The target was a DUF1828 domain-containing protein.

Target sequence: MNFSKATITGMNGKQFTEYLTPFKDDVGDNVTFVYDTDIKAYTDDAYCMFELTNAGISDDYQHRIMQKVADKYGCKFSDDELLSNESTALLQAMLAVYAWIKLKEME

Starting binder sequence: MSDEEFRKYSIEKLKRKAAYLIENIKKEFKDFISDEEIEKIKKIVDKIIKEYPLSRPVYLALRKKKDKIEKIAKK

A model of the two together, with the target as the first chain:
Amino acid sequence: MNFSKATITGMNGKQFTEYLTPFKDDVGDNVTFVYDTDIKAYTDDAYCMFELTNAGISDDYQHRIMQKVADKYGCKFSDDELLSNESTALLQAMLAVYAWIKLKEME
Amino acid sequence: MSDEEFRKYSIEKLKRKAAYLIENIKKEFKDFISDEEIEKIKKIVDKIIKEYPLSRPVYLALRKKKDKIEKIAKK
Repeated sequence: MNFSKATITGMNGKQFTEYLTPFKDDVGDNVTFVYDTDIKAYTDDAYCMFELTNAGISDDYQHRIMQKVADKYGCKFSDDELLSNESTALLQAMLAVYAWIKLKEME
Repeated sequence: MSDEEFRKYSIEKLKRKAAYLIENIKKEFKDFISDEEIEKIKKIVDKIIKEYPLSRPVYLALRKKKDKIEKIAKK
């Protein structure tokens, strides 16, 4: 994948790379994801849980949705984050969550 | 897009989504928290985003709405 990206250095010098995709979330903002250099994995940085919270979904239901999506697309769900060594798998999982939110809003 | 433009976009996106969070907190807890407490929450959110490094989407949805507003104000 060849998305726009920027390197972010946090406190203590920890480095992340944030990626901007052309895909849209449920309110029309670009979907972004992160590479975390310490764990050497791509992550949604808990963005899906944030979107589910803003959509009014209960915490228990959020965890069930996220675990099912992670299993479906071969990601891990841990500490409110989706994780994968494959950025494409992570992105597919995230888009599935965002699509579900959008369809829920249309009910 | 330059790195600076990218970071600005990311921060503005977080601000927009955090505003939804604040409005949802206001609605959900209207009868249990004051306008003053809402303003304190807004300031905490602003600080989280100002310190950016990705703002861990807005510090885990403001710490699960401040532990469901301290278990409904400790009935």

All structures were modeled, and every effect on binding is a prediction drawn from them rather than a measurement.

## Mutant 1

Changing the binder's Phe6 to Tyr in helix 1 and Val58 to Trp in helix 3 was expected to reduce affinity sharply. No reliable complex emerged. Phe6 had rested against target Ser4, Lys5, Ala6, Glu18, Tyr19 and Leu20, and Val58 against target Phe50. Both replacements were larger, so either may have crowded its site.

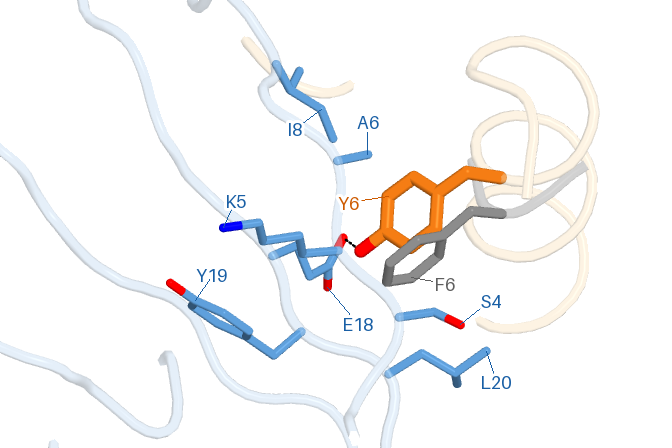
Phe6 to Tyr near target Ala6, Glu18 and Leu20, with the old side chain gray, the new one orange and target residues blue. Dashes in these pictures mark polar contacts in a single prediction; only those that persist from model to model count as bonds in the text.

## Mutant 2

Asp3 to Asn and Lys17 to Glu, both in helix 1, were predicted to diminish binding greatly. Asp3 had merely touched target Ala6, whereas Lys17 had formed salt bridges with target Asp25, Asp29 and Glu51 and lain against Tyr47 and Phe50. Repulsion between Glu17 and that acidic cluster could explain why the binder found no convincing placement.

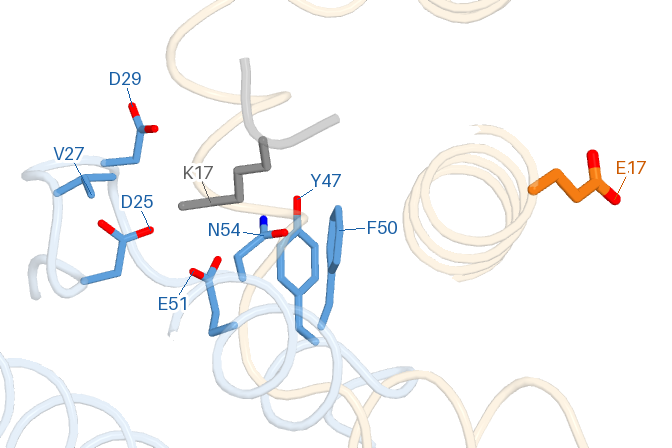
Lys17 to Glu, overlaid on the earlier pose near target Asp25, Asp29 and Glu51.

## Mutant 3

The combination of Lys17 to His with Tyr52 to Thr was computed to be highly unfavorable, leaving the binding mode unresolved. Histidine, shorter and mostly neutral, probably could not replace lysine among the target's carboxylates. In the loop before helix 3, threonine also lacked the reach with which Tyr52 had contacted target Ile8 and hydrogen-bonded to Glu18.

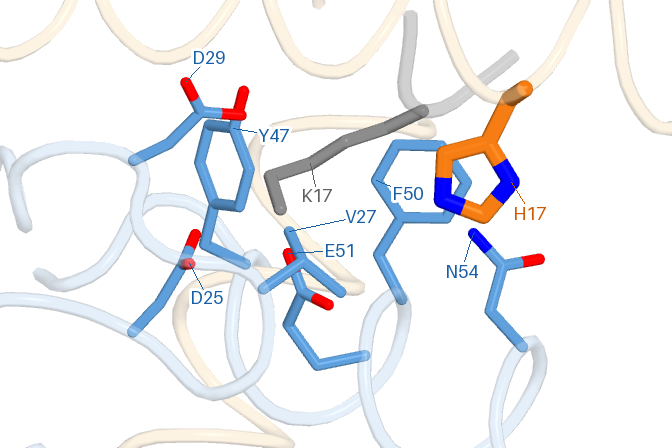
Lys17 to His, overlaid on the earlier pose near target Asp25, Asp29 and Glu51.

## Mutant 4

Asp3 to Glu and Tyr20 to Ser, in helix 1, were expected to enhance affinity. Glu3 kept the contact with target Ala6. Tyr20 had only grazed target Asn54, but Ser20 hydrogen-bonded to it, and binder Asn24 settled against it too. A small hydroxyl side chain may have suited this polar spot better than a ring, although Tyr52 lost its bond to target Glu18. This mutant became the working design.

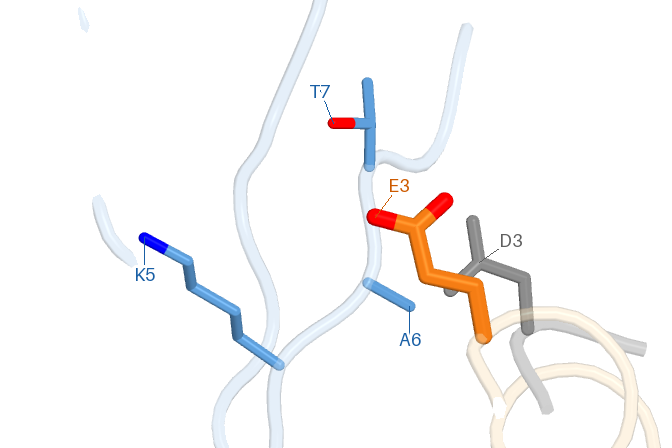
Asp3 to Glu beside target Lys5, Ala6 and Thr7.

## Mutant 5

In helix 3, Arg56 to Gly and Leu60 to His were expected to hurt binding badly. The complex could not be modeled reliably. Arg56 had paired with target Glu81, while Leu60 had only brushed Ala46 and Asp80. Glycine removed the positive charge and may also have loosened the helix.

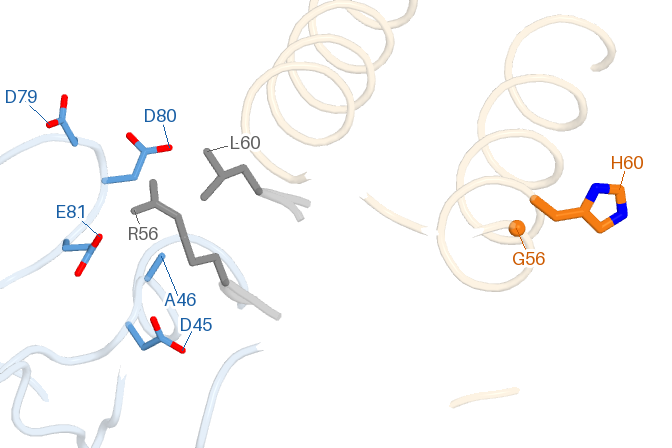
Arg56 to Gly and Leu60 to His, overlaid on the earlier pose near target Asp45, Asp80 and Glu81.

## Mutant 6

Phe6 to Leu, together with Pro57 to Gly in helix 3, was predicted to leave binding about unchanged. Leucine retained most of the ring's contacts but lost target Tyr19 and Thr32. Pro57 had sat against target Asp45, Ala46, Tyr47 and Phe50; Gly57 instead used its backbone to hydrogen-bond with Asp45 and Tyr47. New backbone bonds may have offset the lost packing and the broken bridge from Lys17 to target Asp29. Neither change was kept.

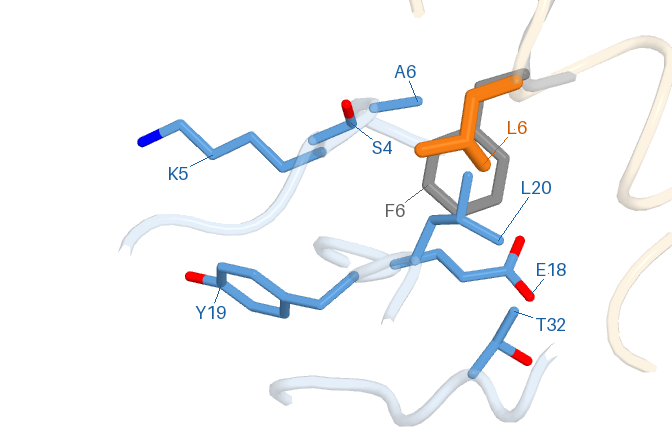
Phe6 to Leu near target Ala6, Glu18, Tyr19 and Leu20.

## Mutant 7

Ser20 to Thr and Tyr52 to Leu were computed to be strongly unfavorable, with no dependable arrangement of the chains. Threonine's extra methyl might have disturbed the serine's bond to target Asn54. Tyr52, however, had only skimmed target Ile8 and Glu18, and the contacts did not explain so large an effect.

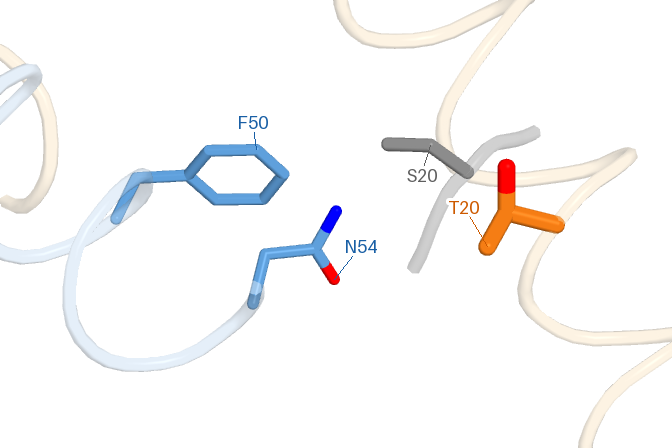
Ser20 to Thr, overlaid on the earlier pose near target Phe50 and Asn54.

## Mutant 8

Replacing the N-terminal Met1 with Phe and helix 1's Ser10 with Met was expected to reduce affinity severely. Met1 had leaned on target Leu20, and Ser10 had hydrogen-bonded to target Glu18. Methionine could not preserve that bond, and either added bulk may have contributed to the uncertain docking.

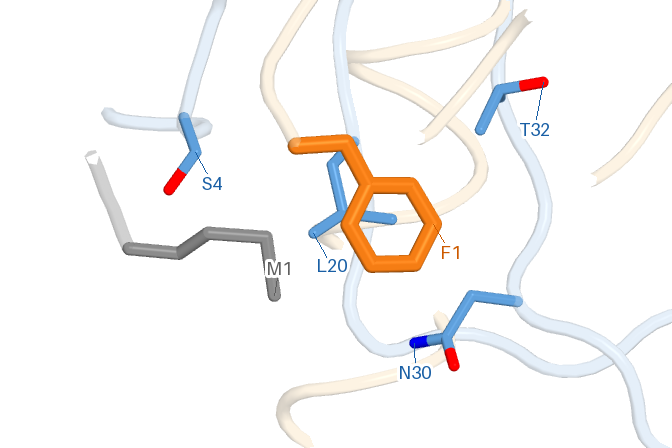
Met1 to Phe, overlaid on the earlier pose near target Ser4, Leu20 and Asn30.

## Mutant 9

Lys17 to Asn with Tyr52 to Met was predicted to diminish binding markedly, and no credible complex formed. Asparagine offered neither the charge that had engaged target Asp25, Asp29 and Glu51 nor the long chain that had lain along Tyr47 and Phe50. This was consistent with a need for lysine, but every Lys17 mutant had carried a second change, here at the lightly engaged Tyr52.

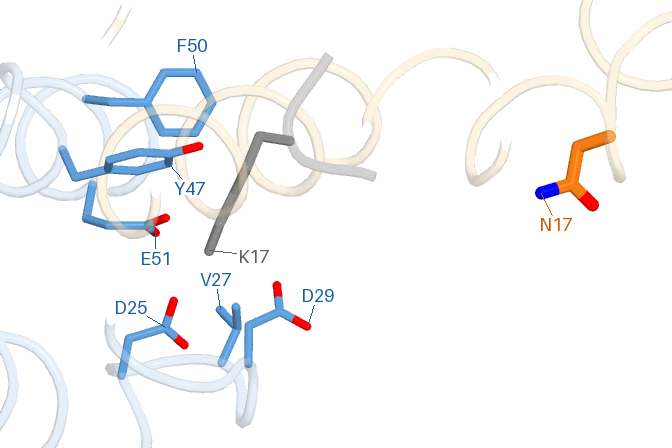
Lys17 to Asn, overlaid on the earlier pose near target Asp25, Asp29 and Glu51.

## Mutant 10

Two helix 1 changes, Phe6 to Ser and Asn24 to Asp, were expected to hurt considerably. The binder's position became indeterminate. Serine was probably too small to cover the surface around target Ala6 and Leu20, which leucine had largely managed. Aspartate also replaced the neutral amide that had hydrogen-bonded to target Asn54, bringing negative charge toward an already acidic face.

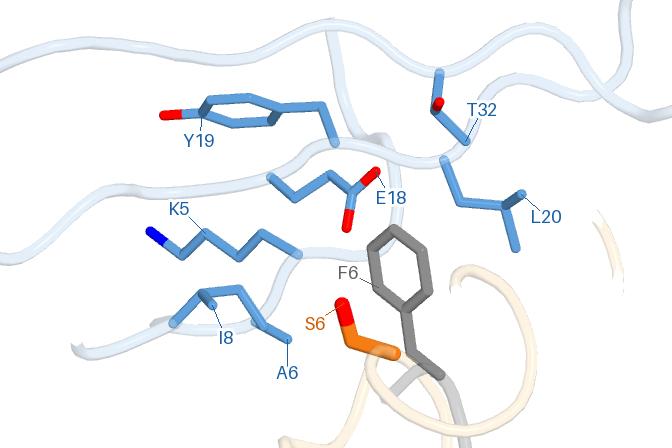
Phe6 to Ser, overlaid on the earlier pose near target Ala6, Glu18 and Leu20.

## Mutant 11

Met1 to Ala and, in helix 1, Arg16 to Met were computed to be very unfavorable. The binder adopted a different pose in which neither new residue held a stable contact. Met1's packing against target Leu20 and Arg16's salt bridge to target Asp29 were both gone, and either might have helped orient the helix.

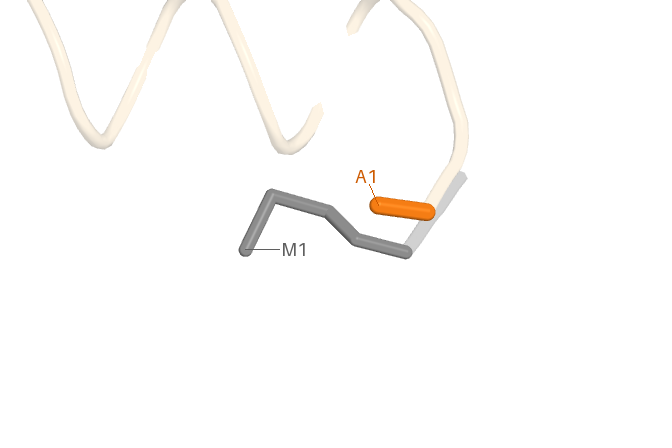
Met1 to Ala, with the old binder laid onto the new pose and no target residue near enough to draw.

## Mutant 12

Pairing Phe6 to Leu with Arg16 to Glu was expected to reduce affinity drastically, and yielded no trustworthy model. Leu6 had been tolerated alongside Gly57, so suspicion fell on Glu16, which would face target Asp29 with a like charge in place of a salt bridge. The different partner changes left that inference unproven.

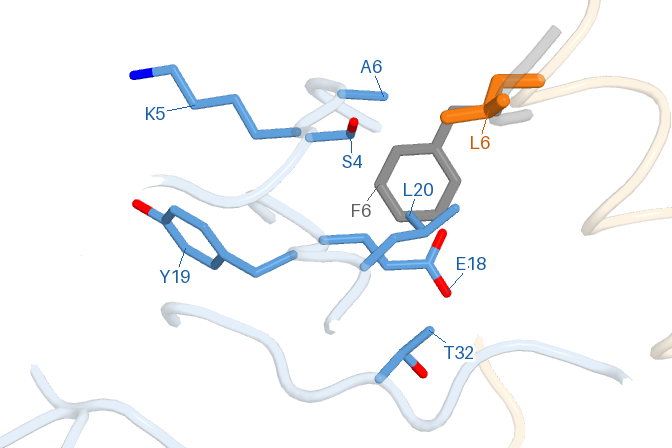
Phe6 to Leu near target Ala6, Glu18 and Leu20.

## Mutant 13

Lys13 to Ile in helix 1 and Leu54 to Val in the loop were predicted to diminish binding heavily. Lys13 had hydrogen-bonded to target Thr32 and the Asn30 backbone, which isoleucine's side chain could not do. Valine shortened a residue that had reached target Ile8, Phe16, Val34 and Asp45. Either loss could account for the absence of a well-defined complex.

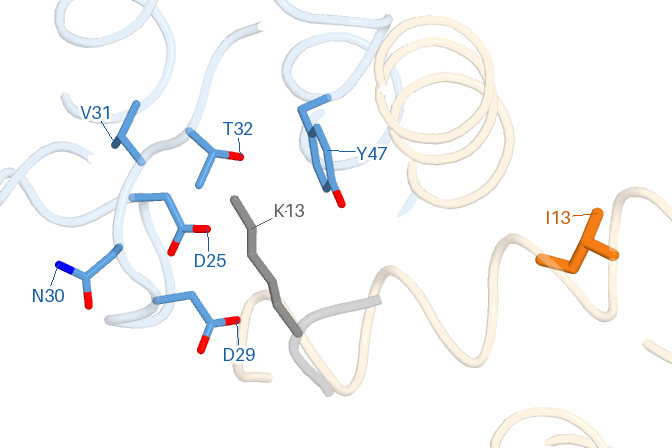
Lys13 to Ile, overlaid on the earlier pose near target Asn30, Thr32 and Tyr47.

## Mutant 14

Glu3 to Asp and Leu60 to Lys were predicted to boost binding greatly. Asp3 made only faint contact with target Lys5 and Ala6. Lys60, unlike the marginally engaged leucine, formed salt bridges with target Asp79 and Glu81, making charge complementarity the likelier explanation. The pose shifted: Leu21 gained contact with target Thr53, while Ser20 lost its bond to target Asn54. Both changes entered the working design.

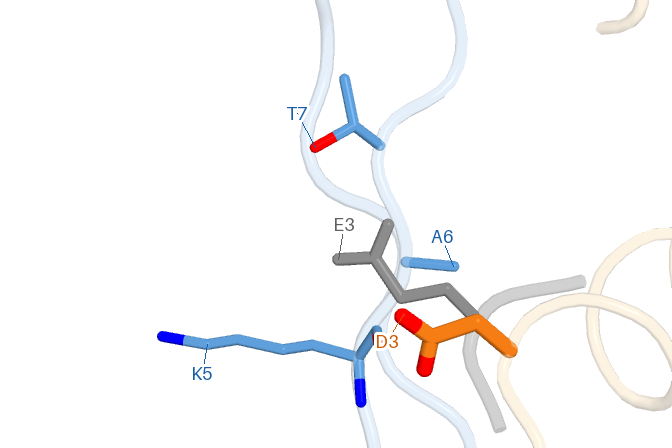
Glu3 to Asp beside target Lys5, Ala6 and Thr7.

## Mutant 15

Lys43 to Arg in helix 2 and Tyr59 to Ala in helix 3 were expected to hurt binding severely. Lys43 had made no lasting target contact. Tyr59 had nestled against target Ala46, Met49, Phe50 and Asp80 while hydrogen-bonding to Thr53. Losing both ring and hydroxyl was the more plausible reason that the binder could no longer be placed with confidence.

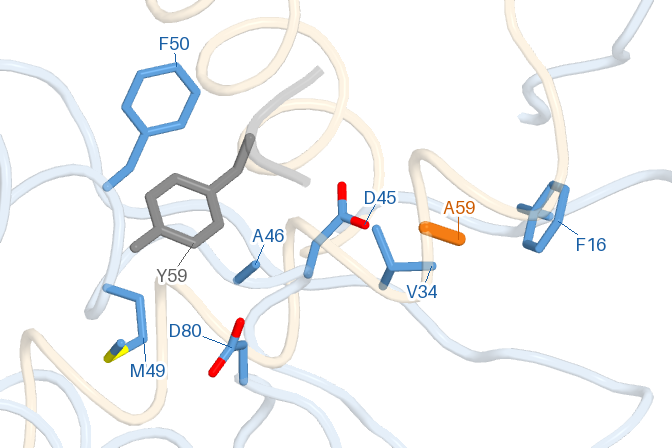
Tyr59 to Ala, overlaid on the earlier pose near target Ala46, Met49 and Phe50.

## Mutant 16

Phe6 to Trp with Arg56 to Lys was computed to be unfavorable. Trp6 retained target Ala6, Tyr19 and Leu20 but lost Ser4, Lys5 and Glu18. Lys56 kept arginine's bridge to target Glu81 and added Asp79, but gave up those to Asp36 and Asp45. Lys17 also lost its bridges to target Asp25 and Asp29, suggesting that helix 1 sat less well.

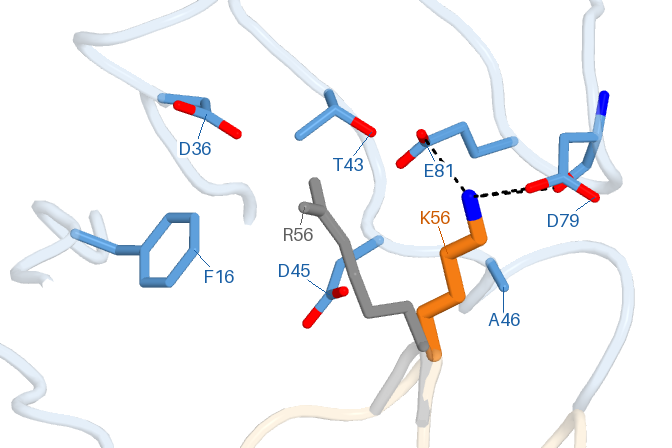
Arg56 to Lys among target Asp36, Asp45, Asp79 and Glu81.

## Mutant 17

Tyr52 to Ile and Tyr59 to Met were expected to reduce affinity steeply, leaving no settled binding mode. Tyr52 had by then come to rest on target Gly10 and Phe16. Both replacements stayed hydrophobic but lacked a flat ring, and Met59 could not reproduce the hydroxyl's bond to target Thr53. Greasy bulk alone was apparently insufficient at one or both sites.

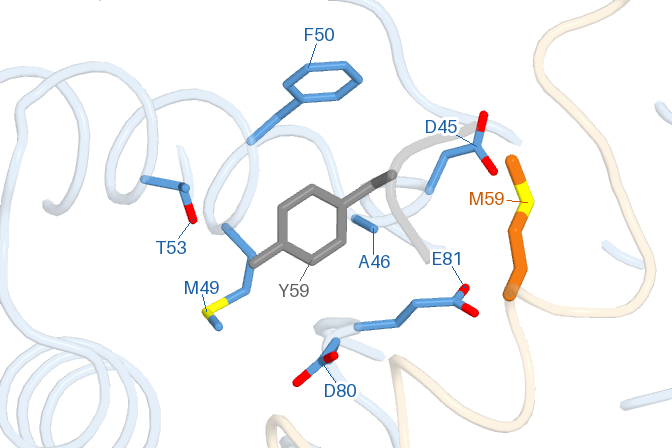
Tyr59 to Met, overlaid on the earlier pose near target Met49, Phe50 and Thr53.

## Mutant 18

Phe6 to Trp, combined with Glu28 to Arg in helix 1, was predicted to diminish binding. Neither residue at position 28 engaged the target consistently. Trp6 touched target Ala6, Glu18 and Leu20 but lost Ser4, Lys5 and Tyr19, again suggesting that the larger ring fitted poorly.

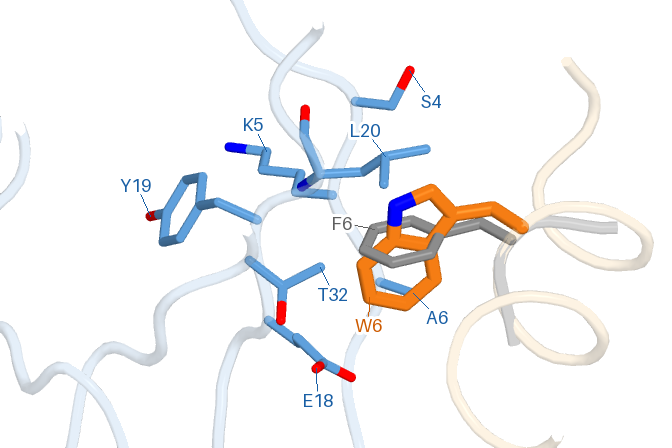
Phe6 to Trp near target Ala6, Glu18 and Leu20.

## Mutant 19

Asp3 to Glu with Glu28 to Arg was expected to make little difference to affinity. Glu3 reached target Ala6 and hydrogen-bonded to the Thr7 backbone, while Arg28 again made no persistent contact. This tolerance pointed toward Trp6 in mutant 18, and toward Ser20 and Lys60 rather than position 3 in the earlier predicted gains. The working design was left unchanged.

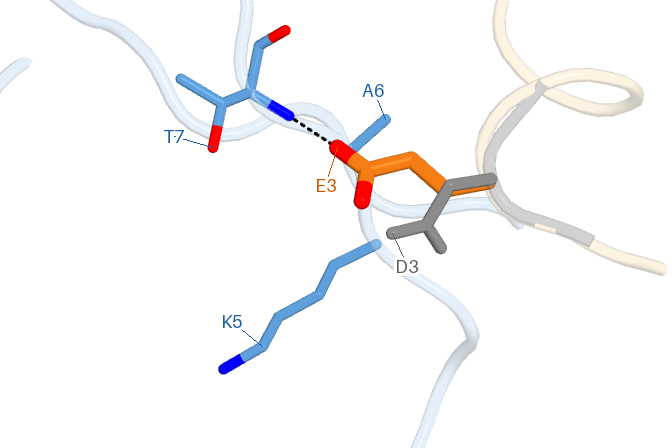
Asp3 to Glu beside target Lys5, Ala6 and Thr7.

## The final design

Mutant 14 was the best overall, with a confidently modeled interface and much stronger predicted binding than the start. It differed only by Tyr20 to Ser and Leu60 to Lys.

Final sequence: MSDEEFRKYSIEKLKRKAASLIENIKKEFKDFISDEEIEKIKKIVDKIIKEYPLSRPVYKALRKKKDKIEKIAKK

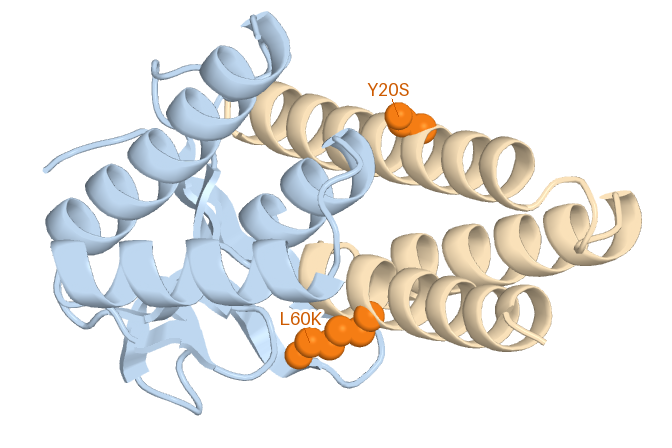
The final complex, with the target pale blue, the binder pale orange and side chains differing from the start shown as orange spheres.

The predictions favored positive binder residues opposite the target's acidic patches: Arg16 and Lys17 toward the cluster around Asp29, and Arg56 and Lys60 toward that around Glu81. They also favored medium hydrophobic bulk at binder position 6, with phenylalanine retained and leucine tolerated in one pairing, and tyrosines at 52 and 59 against target Phe16 and Phe50, respectively. The binder's Ser10, Lys13 and Asn24 supplied hydrogen bonds, Leu54 supplied packing, and a small polar residue appeared to suit position 20. Positions 3 and 28 seemed permissive.

Because changes came in pairs, these preferences remained inferences. The models argued against neutral or acidic replacements at binder positions 16, 17 and 56, against shrinking position 6 to serine or enlarging it, and against removing either interface tyrosine's ring.